The binder covers a surface made of a strand, its neighbouring loops and several helical patches on an SCP domain-containing protein from Peronospora. It is an 85-residue minibinder that lays one of its own strands alongside the target's strand.

Target sequence: MNIKGLFAFAVVVLTGVLNVEAEEKVAVVNPSSTFLNVLNTKRLAMGHAAVCYNSKLTSAAQWLADDNAKNDKVKTTGSDGSNATTRYKAVSMQPTKSAELVAGGQNSVETVLEAWNNGPSSNLFEDFQLIGLGYTFNATSTYKHYWVLDLASADNEFCDTV

Starting binder: QQERRERRERYRRAMEEFRRRLADSEDEDLRKYADLLRNRYAAKMRIVDEEDGEVEEFELPVFAGDDDDEEDEFLKRYFERLLAQ

Computed backbone of the complex, before any changes:
């Protein structure tokens, strides 16, 4: 469903200015499925295999997203001094290859992926198998929207069952 | 491997120059956008080297990613020119 087209018709009738501020002040609803689909479309277009969610990585990513939102920061270091490697160990995961991306302020899956794609983009399109996505909304914080993407390769880890 | 390292190094130099120019009060084209971006967007990545475990962290230039936003498109093109140097 094209929400933008339907919503724009209703919003234009009400006010011409609210669509931008409303999107910034409203949590993204359940971004997980949309994120995986958009990311895998990009990966497949670039010749990379699709990735899948892993609940251990999602737990690690969500912890940092919550921590960043609570502490008004966008960092890869947790307020408890943890980094991605120690958080993976805490969820019983020992990847052979890993990366962690963080972001604040982006109010959609597409904008957060574009922000991460503006870097040395090899992390999004390298041979990782597993990801975890954390997302937290905190309306009173500086960035409001907090995102964490963990990517890993690991021998004894599996995709979540769909 | 060497291409990945060279790409990351070009990126670091471009990002460092971008930050320097955003802080330069005499660059009027960038100054008006710096306040718009401050405290609205941030992005970073952390990479662990597979062989020696060394950690690299990159601060990313952040644009809204919406091509309709004139400020974001200007900054994206500006950063791309720095990368090309």
């Amino acid at each position: 469903m094209n929400i933008k087209g339907l919503f724009a018709f209703a919003v234009v009738v009400l006010t011409g200015v609210l669509n931008v501020e409303a999107e910034e002040k409203v949590a993204v609803v359940n971004p997980s499925s949309t994120f995986l689909n958009v990311l895998n479309t990009k990966r497949l277009a670039m010749g990379h295999a699709a990735v899948c969610y892993n609940s251990k990585l999602t737990s690690a990513a969500q912890w940092l997203a919550d921590d960043n939102a609570k502490n008004d920061k966008v960092k890869t270091t947790g307020s408890d001094g943890s980094n991605a490697t120690t958080r993976y160990k805490a969820v019983s995961m020992q990847p052979t290859k890993s990366a962690e991306l963080v972001a604040g302020g982006q109010n959609s899956v597409e904008t957060v992926l574009e922000a991460w794609n503006n870097g040395p983009s090899s992390n999004l399109f390298e041979d990782f198998q597993l990801i975890g996505l954390g997302y937290t909304f905190n309306a009173t914080s500086t960035y409001k929207h907090y995102w964490v993407l963990d990517l890993a390769s690991a021998d004894n880890e599996f995709c979540d069952t769909v | 491997q060497q291409e990945r390292r060279e790409r990351r190094e070009r990126y670091r130099r471009a990002m460092e120059e971008f930050r320097r120019r955003l802080a330069d009060s005499e660059d009027e084209d960038l100054r008006k956008y710096a306040d718009l971006l401050r405290n609205r967007y941030a992005a970073k990545m952390r990479i662990v080297d597979e062989e020696d475990g060394e950690v690299e962290e990159f601060e990313l230039p952040v644009f809204a990613g919406d091509d309709d936003d004139e400020e974001d498109e200007f900054l994206k093109r500006y950063f791309e020119r720095l990368l090309a140097q």

Every structure and every effect on binding here is a computer model's estimate, with no measurement behind it. Each mutant is built on the incumbent, the best design so far, and its mutations are kept only if it takes that place. Mutations are always in the binder.

Binder Tyr41 rests on target Gly105 and Gln106, and binder Lys76 forms a salt bridge with target Glu114. Does the Y41E, K76A mutant show enhanced predicted affinity over the starting design?

Result: No, greatly diminished. The model cannot place this mutant reliably. Losing the ring, the salt bridge or both could be responsible.

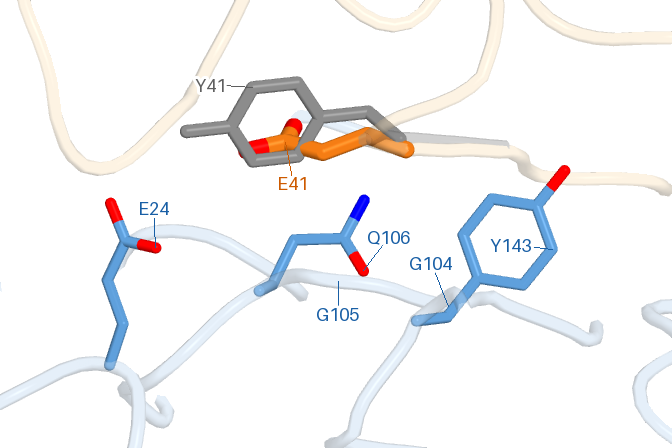
Y41E near target Gly105, Gln106 and Tyr143, with the old side chain gray, the new one orange and target residues blue. The close-ups each come from a single predicted structure, whose polar contacts are dashed; some don't hold up in repeat predictions, and the text doesn't count them.

Binder Asn39 only grazes target Thr142 and Tyr143, and binder Glu80 has no lasting contact. Do N39R and E80R render the binder less effective in the model?

Result: No, far more effective, and this mutant becomes the incumbent. Arg39 remains marginal and Arg80 just brushes target Asn118. Binder Tyr11 and Pro61 now pack against Asn118, with Tyr11 also hydrogen-bonding to its backbone, while binder Glu50 loses its salt bridge to target Lys97. The benefit may be indirect, and neither mutation can be credited alone.

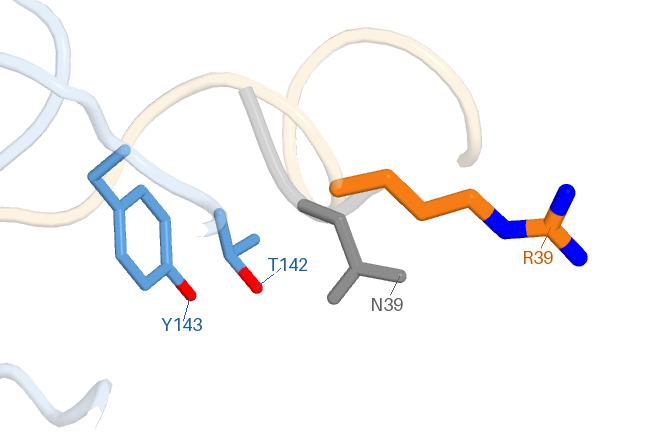
N39R with target Thr142 and Tyr143.

Binder Phe63, in a loop, lies against target Asn118. Is F63H predicted to be affinity-enhancing, affinity-reducing or affinity-neutral?

Result: Strongly affinity-reducing. His63 sits against target Glu114 instead, and a new hydrogen bond from binder Arg80 to Asn118 does not compensate. The smaller, more polar ring probably covers this patch less well.

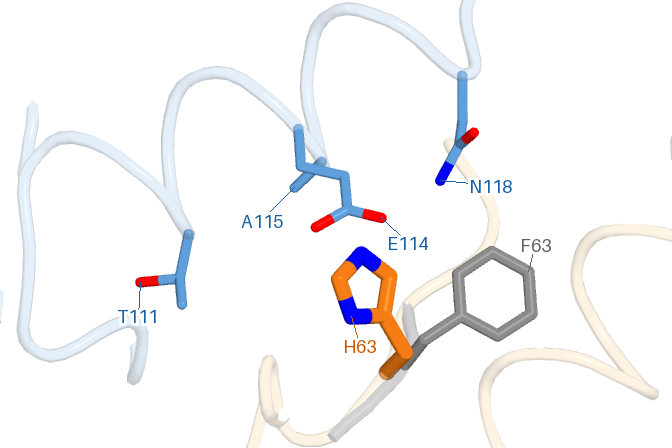
F63H with target Glu114 and Asn118, the old binder overlaid on the new pose.

Binder Met45, on the pairing strand, touches target Leu101 and Pro120. Does the M45E mutant have higher predicted affinity than the incumbent?

Result: No, comparable. Glu45 keeps that packing and hydrogen-bonds to target Ser121, but the backbone bond between binder Val48 and target Ser98 disappears. Gains and losses may cancel.

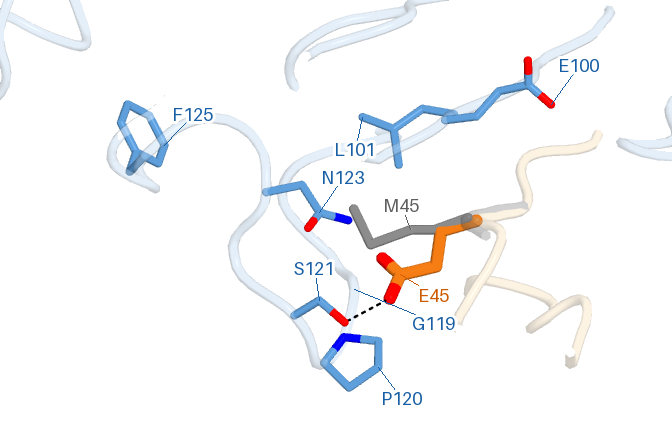
M45E among target Leu101, Pro120 and Ser121.

Binder Arg46 contacts target Thr76 and Asn83 and pairs its backbone with Glu100, while binder Leu60 lies on target Trp116 and Gly119. Are R46K and L60F expected to make the binder less effective?

Result: Yes, much less effective, and no dependable bound arrangement emerges. Lysine lacks arginine's broad, flat tip and phenylalanine may crowd the leucine's site, but their effects cannot be separated.

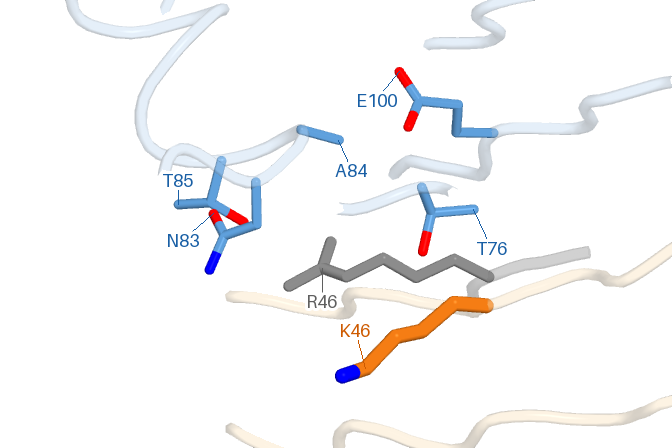
R46K near target Thr76, Asn83 and Glu100, the mutant overlaid on the earlier design's pose.

Binder Glu50 leans on target Thr96 and Lys97, and binder Leu60 on Trp116 and Gly119. Do E50A and L60V together enhance, reduce or preserve computed affinity?

Result: They reduce it sharply. Ala50 keeps the same neighbours, but Val60 touches Asn118 and Gly119 without reaching Trp116, and binder Tyr11 stops packing on Asn118. The lost tryptophan contact is a plausible cause, though E50A may contribute.

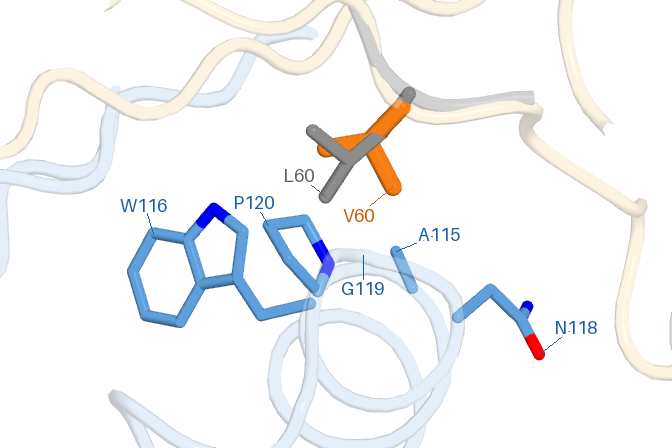
L60V with target Trp116, Asn118 and Gly119.

Binder Arg39, in the second helix, scarcely reaches target Thr142 and Tyr143. Does R39L improve predicted affinity over the incumbent?

Result: No, it is comparable. Leu39 is just as peripheral, which suggests that the earlier gain does not depend on a positive charge here.

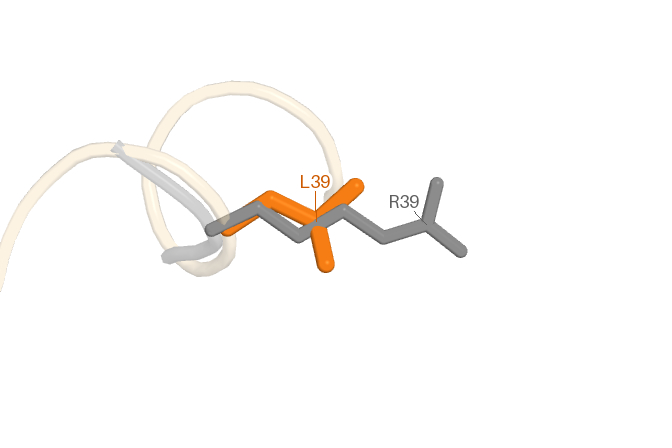
R39L, the old binder overlaid on the new pose, with no target residue near enough to draw.

Binder Ala43, on the pairing strand, makes only glancing contact with target Val102, Ala103, Ala115 and Trp116. Does A43M make the modelled binder less effective?

Result: No; about equally effective. Met43 packs against Ala115 and Trp116, but the binder shifts, its Tyr11 leaves Asn118 and its Arg4 approaches the like-charged target Lys97. The extra packing seems to be paid for elsewhere.

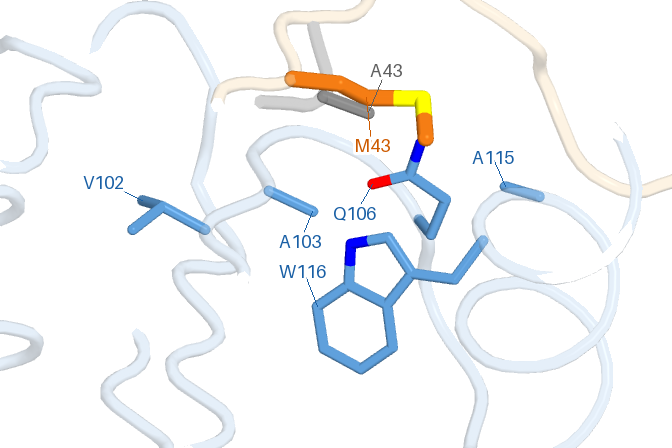
A43M beside target Ala103, Ala115 and Trp116.

In the incumbent, binder Tyr41 covers target Gly105. How is Y41N categorised by the prediction: affinity-enhancing, affinity-reducing or affinity-neutral?

Result: Affinity-reducing. Asn41 only skims Gly104, Gly105, Gln106 and Tyr143, although the backbone of binder Ala42 gains a hydrogen bond to Gln106. Glycine leaves the target backbone exposed, and a broad ring probably covers it better than a short amide.

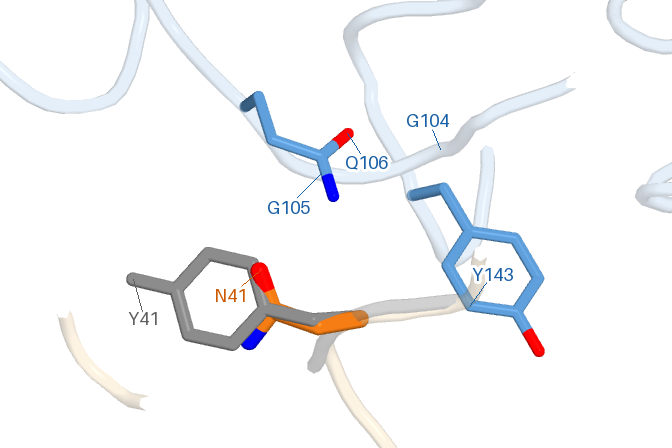
Y41N with target Gly104, Gly105, Gln106 and Tyr143.

Binder Ala42 nestles against target Val74 and Tyr143 and shares a backbone hydrogen bond with Gly104. Does the A42F mutant show enhanced computed affinity?

Result: No, greatly diminished. Phe42 retains those contacts, but binder Lys44 loses its hydrogen bond to the Val74 backbone. The ring is probably too bulky for this spot.

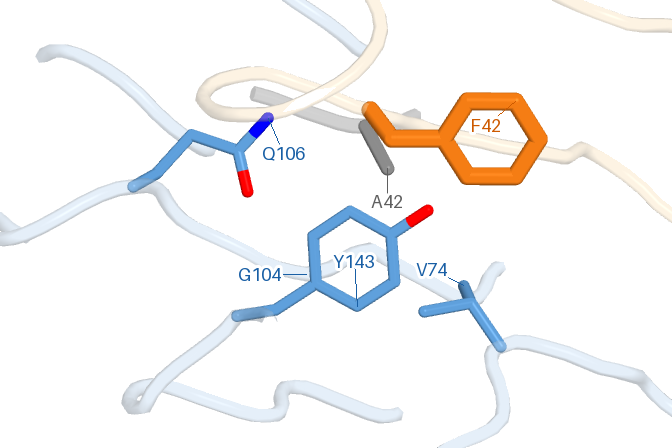
A42F with target Val74, Gly104 and Tyr143, the old binder overlaid on the new pose.

Binder Ala43 sits at the fringe of target Val102, Ala103, Ala115 and Trp116, and binder Phe63 meets Asn118. Do A43F and F63Q render the binder less effective in the prediction?

Result: Yes, far less effective, with no trustworthy placement on the target. A rigid ring at 43 may fit worse than flexible methionine, and glutamine removes the ring at 63. Either could matter.

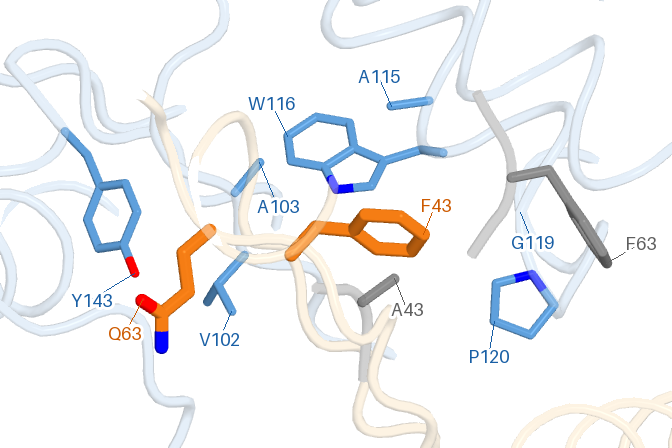
A43F and F63Q with target Val102, Ala103, Ala115 and Trp116.

Binder Arg39 has only its faint contact with target Thr142 and Tyr143. Is R39P expected to be affinity-enhancing, affinity-reducing or affinity-neutral?

Result: Strongly affinity-reducing. The contacts are unchanged and offer no explanation. Proline lacks a backbone amide hydrogen and may distort the helix leading into the pairing strand, a problem leucine would not pose.

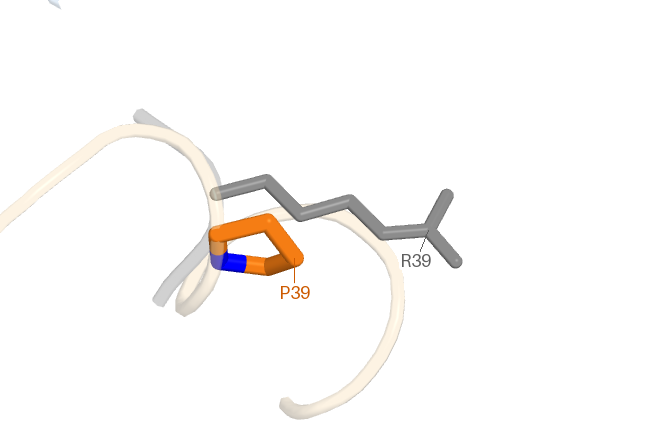
R39P, the old binder overlaid on the new pose, with no target residue in drawing range.

Binder Tyr41 lies over target Gly105, and binder Met45 against Leu101 and Pro120. Does the Y41L, M45Q mutant surpass the incumbent in predicted affinity?

Result: No, it falls far short, and the model settles on no convincing complex. Since 45 tolerates glutamate, suspicion falls on the lost ring at 41, though this pair cannot prove it.

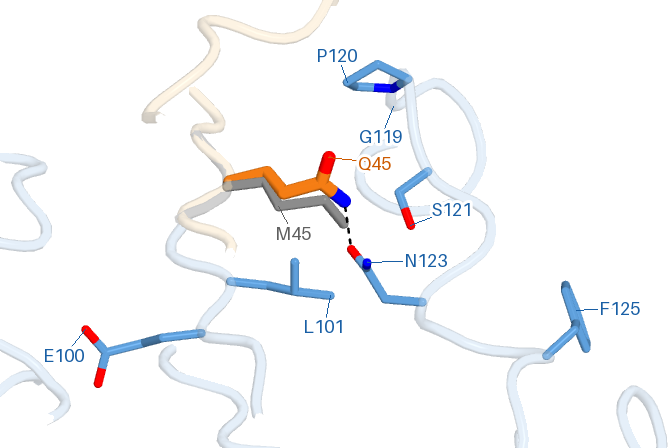
M45Q near target Leu101, Pro120 and Ser121.

Binder Lys44 hydrogen-bonds to the backbone of target Val74 and both packs and pairs with Val102, while binder Phe63 touches Asn118. Are K44G and F63Y predicted to make the binder less effective?

Result: Yes, less effective. Gly44 keeps only the backbone pairing. Tyr63 stays on Asn118 and gains a backbone hydrogen bond to Gln106, but binder Tyr11 leaves Asn118 and binder Glu57 loses its bond to target Thr76. Removing the lysine side chain is a likely cost, though it is not tested alone.

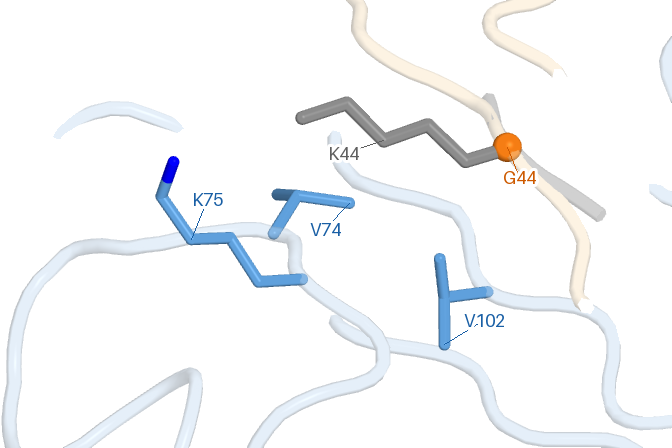
K44G with target Val74, Lys75 and Val102.

Binder Glu50, in a loop, rests on target Thr96 and Lys97. Does the model class E50Y as affinity-enhancing, affinity-reducing or affinity-neutral?

Result: Affinity-neutral. Tyr50 spreads over target Thr85 and Pro95 through Ser98, hydrogen-bonding to Thr85, Ser98 and the Thr96 backbone. Binder Arg4 also comes near Lys97, so repulsion may offset the added contact.

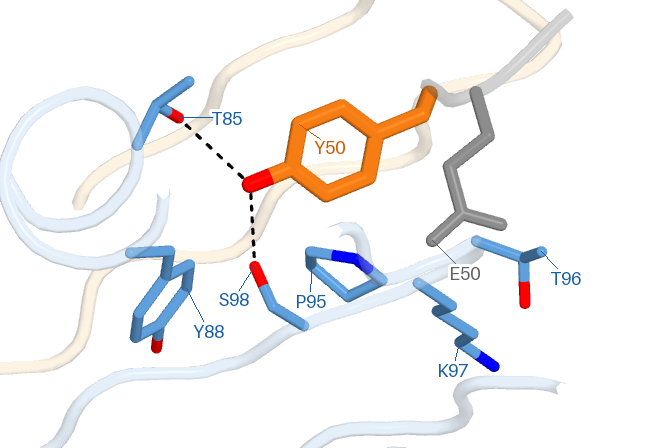
E50Y against target Thr85, Pro95, Thr96, Lys97 and Ser98.

Binder Tyr41 sits on target Gly105. Does Y41E on its own enhance predicted affinity over the incumbent?

Result: No, it is greatly diminished. Glu41 still touches Gly105 and binder Ala42 gains a backbone bond to Gln106, but binder Tyr11 no longer packs on Asn118. A charged group appears to replace the ring even less well than asparagine, which could also explain the first mutant.

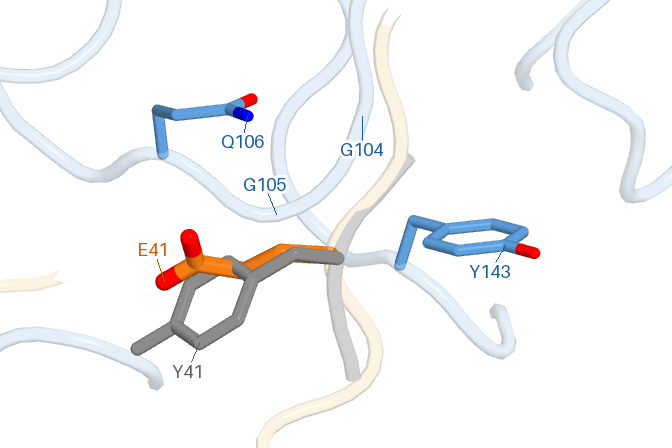
Y41E with target Gly104, Gly105, Gln106 and Tyr143.

Binder Tyr11, in the first helix, lies along target Asn118, Gly119 and Pro120 and hydrogen-bonds to the Asn118 backbone. Does Y11F leave the modelled binder less effective?

Result: No, more effective, and this mutant becomes the incumbent. Phe11 gives up Asn118 but stays on Gly119 and Pro120. Binder Asp29, Leu36 and Met45 gain contact with target Phe9, Val17 and Ser121, respectively. The ring seems to matter more than the hydroxyl, whose removal may let the binder settle better.

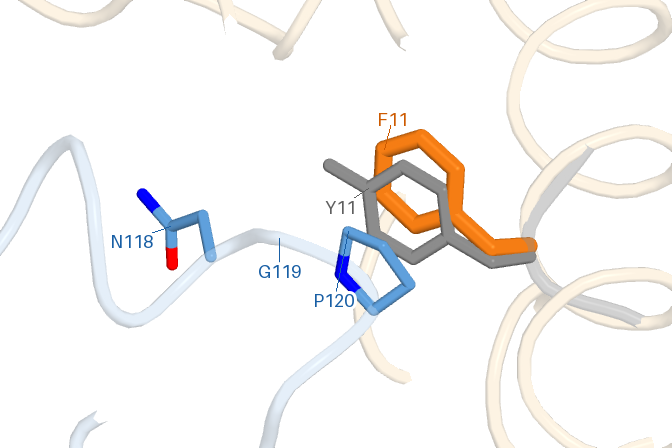
Y11F with target Asn118, Gly119 and Pro120, the old binder overlaid on the new pose.

Binder Phe11 packs against target Gly119 and Pro120. Is F11M computed to be affinity-enhancing, affinity-reducing or affinity-neutral?

Result: Strongly affinity-reducing. Met11 touches only Pro120, and the recently gained contacts with Phe9 and Ser121 vanish. Hydrophobicity alone seems insufficient where a flat ring can span the glycine and proline.

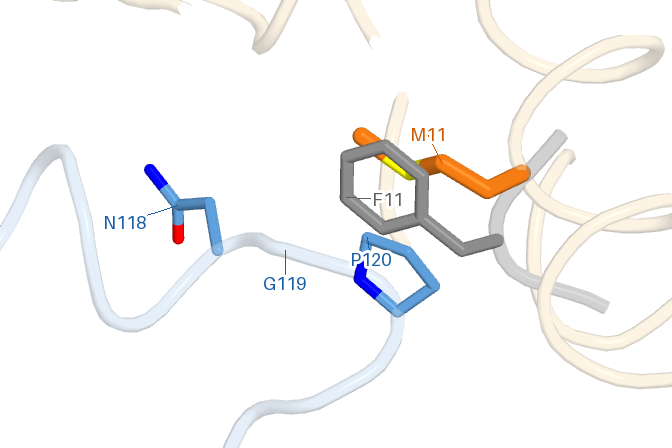
F11M with target Asn118, Gly119 and Pro120.

The best design overall carries Y11F, N39R and E80R. It is predicted to bind far better than the starting design, with a confidently modelled interface.

Final binder: QQERRERRERFRRAMEEFRRRLADSEDEDLRKYADLLRRRYAAKMRIVDEEDGEVEEFELPVFAGDDDDEEDEFLKRYFRRLLAQ

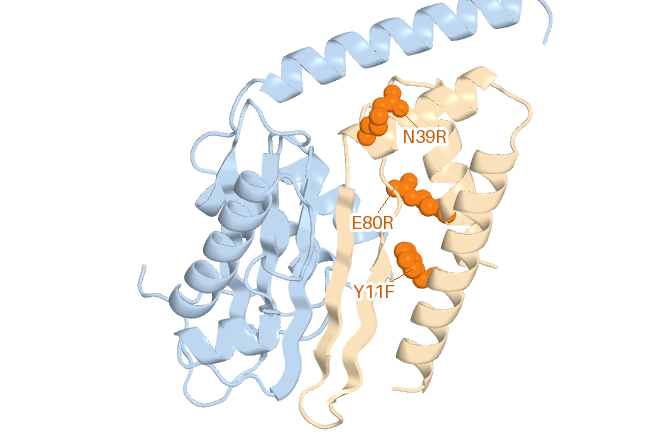
The whole final complex, target pale blue and binder pale orange, with side chains that differ from the start as orange spheres.

What does this target want from a binder? The predictions favor a strand whose residues 42, 44, 46 and 48 pair with the backbone of target Gly104, Val102, Glu100 and Ser98. They favor aromatic rings on the flanking loops: phenylalanine at binder position 11 over Gly119 and Pro120, tyrosine at 41 over Gly105, and phenylalanine at 63 against Asn118. Position 42 prefers small alanine to phenylalanine. Binder Lys44, Arg46, Leu60 and Lys76 are worth keeping, and Arg80 comes with the largest gain, although all of these change only in combination with other mutations.

Binder positions 39, 43, 45 and 50 accept leucine, methionine, glutamate and tyrosine, respectively, without predicted benefit, so added contacts need not help. The predictions argue against proline in the helix at 39, bulk at 42, and smaller, more polar or more flexible substitutes for the rings at 11, 41 and 63.